The target is a bacterial ASCH domain-containing protein.

Target sequence: MSFSITTEQIKSGTKDVTRRSGWIFLKPGDLIRPVLKAMGLRPGEKIQALRAPIRIVAVRREPLRAMLDDLDYGYDEVRREGYEGHAQYGHPDAWVRMFCASHKGATPDSLITRIEFEYTDIED

Starting nanobody, numbered sequentially along the chain: EVQLVESGGGLVQPGGSLRLSCAASGRTSGVIGMGWYRQAPGKGRELVAGISRSGSITGYADSVKGRFTISRDNAKNTLYLQMNSLRPEDTAVYYCAFTYGSSSSRARVLEEYWGQGTLVTVSS

In silico complex, binder last:
Amino acid sequence: MSFSITTEQIKSGTKDVTRRSGWIFLKPGDLIRPVLKAMGLRPGEKIQALRAPIRIVAVRREPLRAMLDDLDYGYDEVRREGYEGHAQYGHPDAWVRMFCASHKGATPDSLITRIEFEYTDIED
Amino acid sequence: EVQLVESGGGLVQPGGSLRLSCAASGRTSGVIGMGWYRQAPGKGRELVAGISRSGSITGYADSVKGRFTISRDNAKNTLYLQMNSLRPEDTAVYYCAFTYGSSSSRARVLEEYWGQGTLVTVSS
């Protein structure tokens, strides 16, 4: 699973939720390696692990606008996405616009996969 | 690199049928599951149906239950959507997505690939 935009938040452990368009086959207990870049590798380029595996805690689908419809939820989710105190995207409205700009076809009405995870010290 | 190509979209009258195909090339192993999504004009993208590599169906959107059937052919790396009793509200761009995993240990590197979409128009 790539975290090319939130790389530092993954390395520091300040992010524990990620929103994706699909990824509907993740289950609680799954062990997933966070990587810098999982797609579009140049010839000879290797996958770079960011840290030890993450464990999936919860997976649900919800409208992206849930972060706008309930601002207490939205600010908490911005924090969990690793954007607390971010100058540009540290509030739900800006974060949702950023998500829609970076995900083809996404709008606030889109059902997204909300993935909650925890960090591990598993070495393999 | 995985490439997904949807086909089988087109113009059809209400009550008609279409069969969508999504062919994957470039990687033959590591498929975990596959899904069909759609986006109607002015609407958010929604999950239509998902199916695991083993054939377990993750469910249908309530709006398509009893009318649509998801299936796959693992030997051809092809996902299908049989759409019967089509309605004007089924008009959308339909997207396929494949989830791949590689694992040599307890953790997986997961990737999700998307097709470019195929237009289905249901109109008299």

All structures and outcomes described here are computed predictions, and none rests on a binding measurement.

## Trial 1: Position 33

Binder Gly33, in CDR1, lies at the edge of contact with target Phe25. Introducing Gly33 to Tyr is predicted to loosen the nanobody's hold, and the starting design remains the incumbent. The variant cannot be placed on the target with confidence, perhaps because a site occupied by glycine has little room for a side chain.

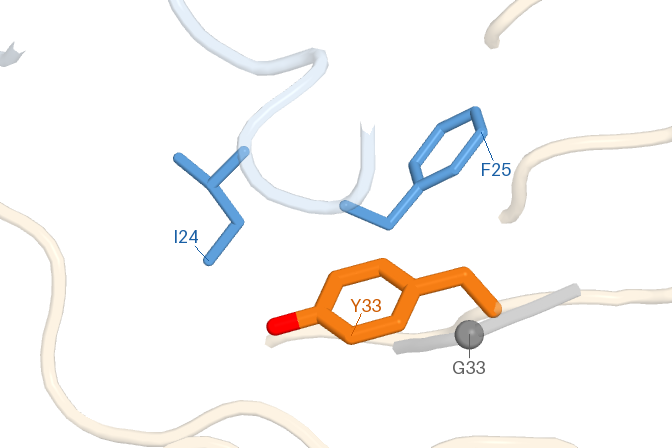
Gly33 to Tyr near target Ile24 and Phe25, with the old side chain gray, the new one orange and target residues blue. Here and below, any dashes link polar atoms that lie close in one sampled model; the discussion ignores those that don't recur across predictions.

## Trial 2: Position 58

Binder Thr58, in CDR2, rests against target Phe25. The nanobody with Thr58 to Asn is a stronger predicted binder and becomes the incumbent. Asn58 hydrogen-bonds to the backbone of target Ile24, while binder Tyr37 gains contact with target Gly22 and binder Leu110 loses target Leu26. The benefit may come from this wider adjustment as much as from the new bond.

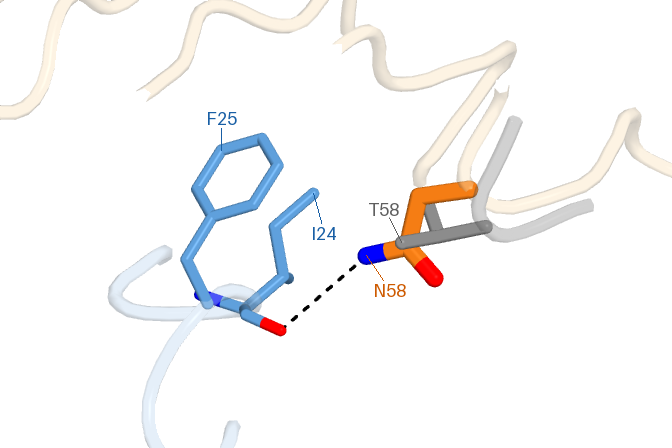
Thr58 to Asn beside target Ile24 and Phe25.

## Trial 3: Positions 33, 105 and 112

This trial combines Gly33 to Thr, Ser105 to Gly and Glu112 to Asp. Gly33 grazes target Phe25; in CDR3, Ser105 contacts target Asp124, and Glu112 lies against target Gly22 and Trp23, hydrogen-bonding to their backbone.

The combination is expected to weaken binding greatly and is discarded. Thr33 meets Phe25, Gly105 only brushes target Arg33 and Asp124, and the shorter Asp112 keeps Trp23 but loses Gly22. Binder Thr99 and Ser104 gain contacts, while Asn58 loses its hydrogen bond. Crowding at 33 and reduced reach at 112 are plausible causes, but neither is isolated.

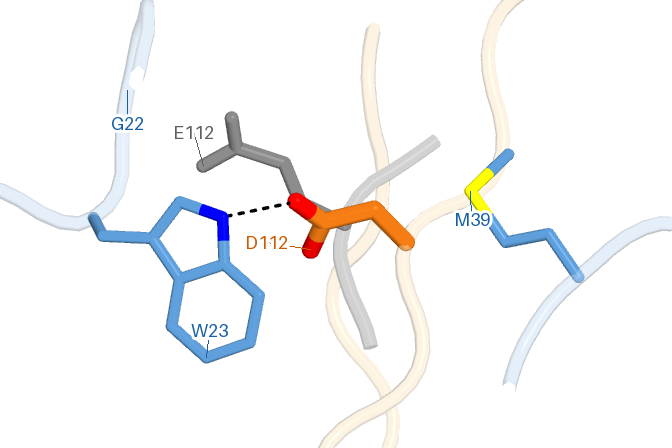
Glu112 to Asp with target Gly22, Trp23 and Met39.

## Trial 4: Positions 52, 106 and 110

Ser52 to Arg in CDR2 accompanies Arg106 to Ser and Leu110 to Gln in CDR3. Ser52 scarcely reaches target Phe25, and Arg106 contacts target Ile122. Leu110 sits against target Trp23 and Ile32 and shares a backbone hydrogen bond with target Met1.

The prediction is a gain in affinity, and all three substitutions enter the incumbent. Arg52 lies against Phe25 and hydrogen-bonds to its backbone, despite the like charge of target Lys27 nearby. Ser106 only skims target Leu31 and Ile122, and Gln110 preserves the leucine's contacts. Arginine's longer reach is an attractive explanation, although the credit belongs to the set.

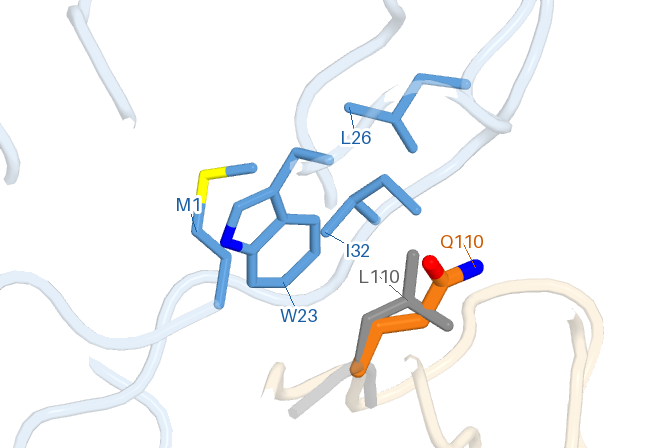
Leu110 to Gln among target Met1, Trp23, Leu26 and Ile32.

## Trial 5: Position 33

Binder Gly33 still makes only marginal contact with target Phe25. Adding Gly33 to Ser loosens the predicted grip considerably, so the incumbent stands. No reliable bound arrangement emerges. Since serine is small, the site may admit no side chain at all, or may need a backbone conformation that favors glycine.

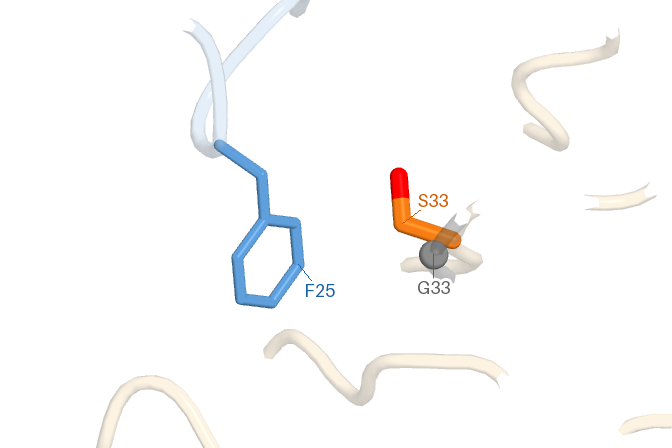
Gly33 to Ser beside target Phe25.

## Trial 6: Position 33

Gly33 to Trp puts the largest side chain where the binder just grazes target Phe25. This variant is a far weaker predicted binder than the incumbent and is set aside. Its placement is uncertain. An indole could in principle stack on phenylalanine, but this position apparently cannot accommodate it.

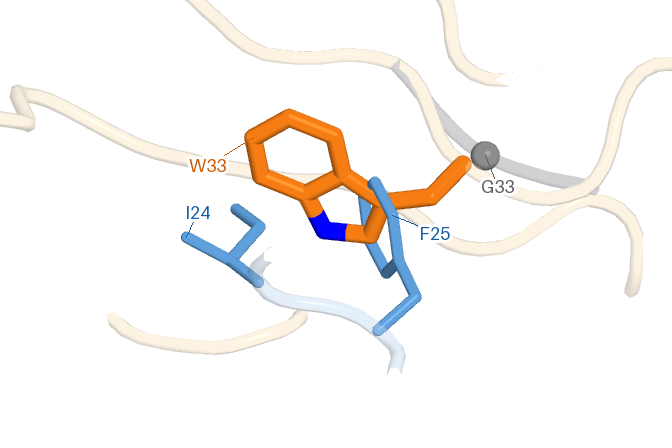
Gly33 to Trp, laid onto the earlier design's pose, with target Ile24 and Phe25.

## Trial 7: Position 50

Binder Gly50, in CDR2, lightly touches target Ile24 and Phe25. Gly50 to Val is expected to weaken binding severely and is not retained. The model finds no convincing complex. Although valine suits hydrophobic neighbors, its branched side chain may take up space that these target residues need.

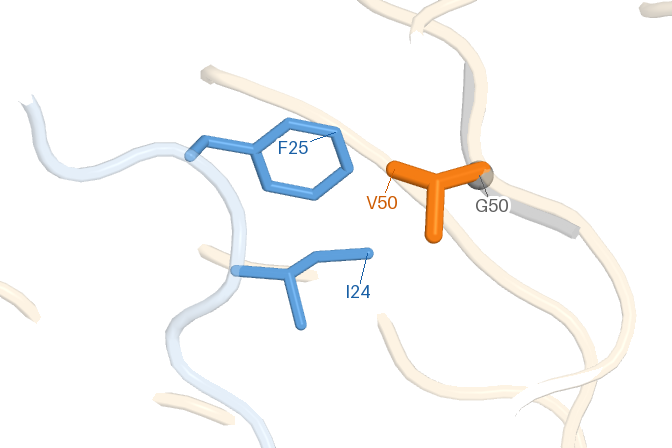
Gly50 to Val, overlaid on the earlier design's pose, with target Ile24 and Phe25.

## Trial 8: Position 109

Binder Val109, in CDR3, nestles against target Arg33, Val35 and Ile47. For Val109 to Gln, the prediction is a loss in affinity, and valine stays. Gln109 keeps only Ile47, while binder Ala107 loses target Leu31 and binder Glu111 loses target Met39. A longer, polar side chain probably fits this largely nonpolar patch poorly and unsettles the adjoining loop.

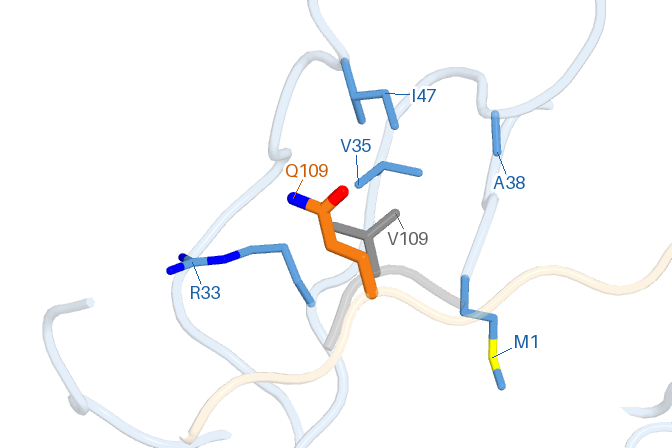
Val109 to Gln with target Met1, Arg33, Val35, Ala38 and Ile47.

## Trial 9: Position 111

Binder Glu111, in CDR3, contacts target Ala38 and Met39 and hydrogen-bonds to both the backbone and side chain of target Ser2. Introducing Glu111 to Phe loosens the modelled hold, and the incumbent is kept. The ring retains Ala38 and Met39 but cannot reproduce the bonds to Ser2, which likely explains the decline.

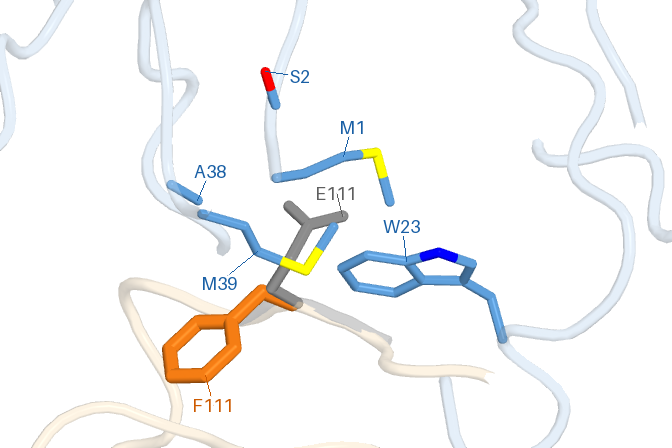
Glu111 to Phe with target Met1, Ser2, Trp23, Ala38 and Met39.

## Trial 10: Position 113

Binder Tyr113, at the end of CDR3, leans on target Met39. The nanobody carrying Tyr113 to Asp is a much weaker predicted binder and is dropped. It has no dependable position on the target. A short, charged side chain is presumably a poor replacement for a ring against methionine.

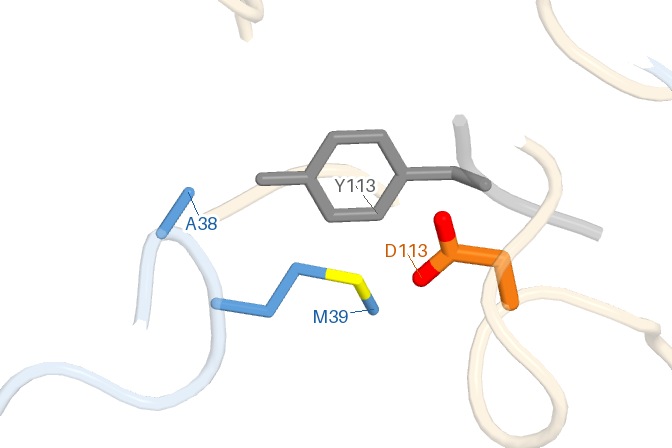
Tyr113 to Asp, superposed on the earlier design's pose, with target Ala38 and Met39.

## Trial 11: Position 105

Binder Ser105 now barely reaches target Asp124. Ser105 to Gly, made alone here, is expected to strengthen binding and joins the incumbent. Gly105 only brushes target Arg33 and Asp124, but neighboring binder Ser104 gains contact with Arg33. Glycine's flexibility may let the loop settle closer. The loss in trial 3 therefore probably arose from the accompanying substitutions, though the background differed.

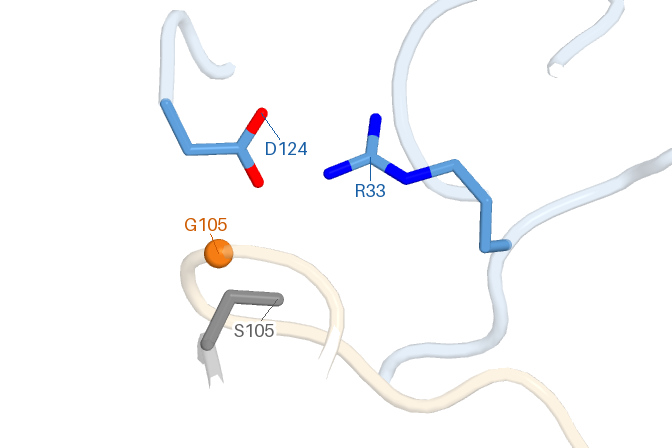
Ser105 to Gly near target Arg33 and Asp124.

## Trial 12: Position 33

Gly33 to Val offers a compact hydrophobic group where the binder skims target Phe25. The prediction is a large loss in affinity, so glycine remains. Val33 does contact Phe25, but binder Arg52 no longer lies against that ring, and framework Tyr37 and Leu47 lose target Gly22 and Arg61, respectively. As with the other replacements here, a side chain seems to disturb the surrounding fit.

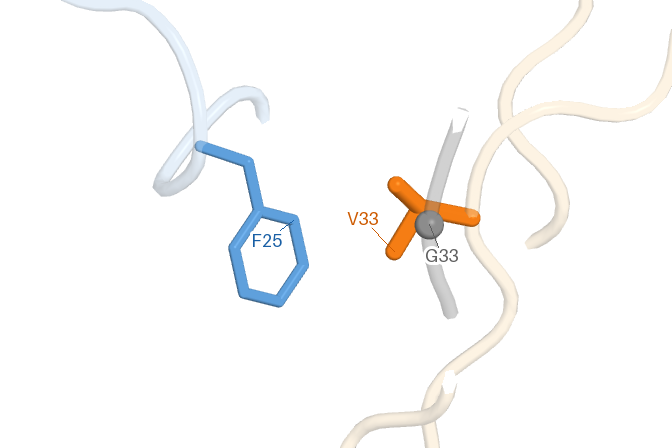
Gly33 to Val beside target Phe25.

## Trial 13: Position 113

The ring of binder Tyr113 rests on target Met39. Introducing Tyr113 to His leaves the predicted grip about the same, and tyrosine is kept. His113 maintains that contact, although binder Glu111 loses its bond to the side chain of target Ser2. Set against the aspartate result, this suggests that a ring matters more than tyrosine's hydroxyl.

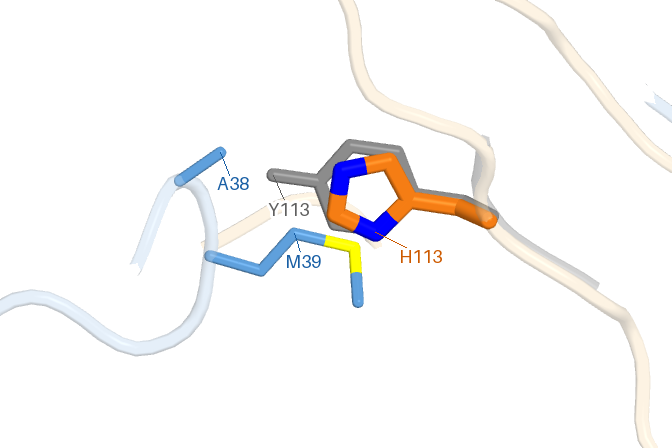
Tyr113 to His with target Ala38 and Met39.

## Trial 14: Position 58

Binder Asn58 hydrogen-bonds to the backbone of target Ile24 and now also contacts target Phe25. The nanobody with Asn58 to Val is a comparable predicted binder, leaving the incumbent in place. Val58 keeps Phe25 and gives up the bond, which thus appears dispensable in this background. The contacts do not fully explain why asparagine earlier outperformed threonine.

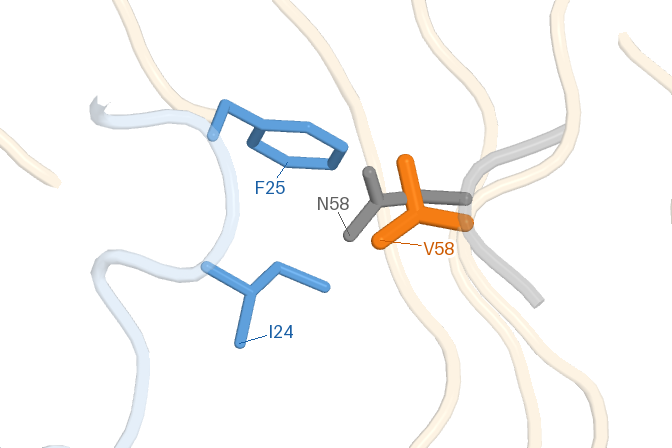
Asn58 to Val beside target Ile24 and Phe25.

## Trial 15: Position 106

Binder Ser106 hydrogen-bonds to target Asp124 through both its backbone and its hydroxyl. Ser106 to Ala is expected to leave binding essentially unchanged and is not adopted. Ala106 retains the backbone bond, while binder Glu111 again loses its bond to the side chain of target Ser2. Neither lost interaction seems to contribute much.

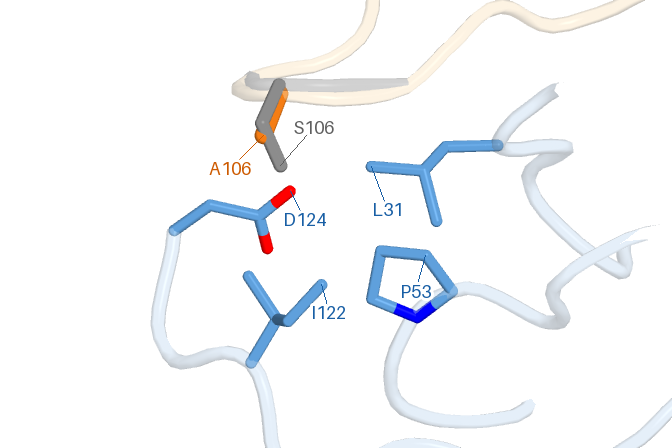
Ser106 to Ala with target Leu31, Pro53, Ile122 and Asp124.

## What the predictions favor

The best design carries Ser52 to Arg, Thr58 to Asn, Ser105 to Gly, Arg106 to Ser and Leu110 to Gln. Its interface is modelled with confidence, and it is predicted to bind far better than the starting nanobody.

Final sequence: EVQLVESGGGLVQPGGSLRLSCAASGRTSGVIGMGWYRQAPGKGRELVAGIRRSGSINGYADSVKGRFTISRDNAKNTLYLQMNSLRPEDTAVYYCAFTYGSSSGSARVQEEYWGQGTLVTVSS

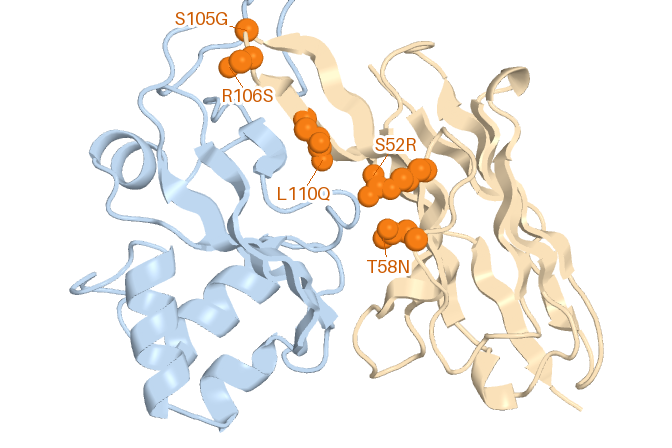
The final complex, with the target pale blue, the binder pale orange and side chains that differ from the start shown as orange spheres.

CDR3 carries much of the modelled interface. The backbone of binder Arg108 pairs with target Leu31 and Arg33, and that of Gln110 with target Met1; Arg108 also forms a salt bridge with target Asp30. The predictions favor a compact hydrophobic residue at binder position 109, a hydrogen-bonding glutamate at 111, a ring at 113 and glycine at 105. Position 106 accepts serine or alanine. Glu112, against target Gly22 and Trp23, is prudently kept, although its replacement is tested only in combination.

Around target Ile24 and Phe25, the predictions favor Arg52, with the same caveat, and asparagine or valine at binder position 58. They disfavor glutamine at 109, phenylalanine at 111, aspartate at 113 and, most consistently, filling the space beside target Phe25 by replacing binder Gly33 or Gly50.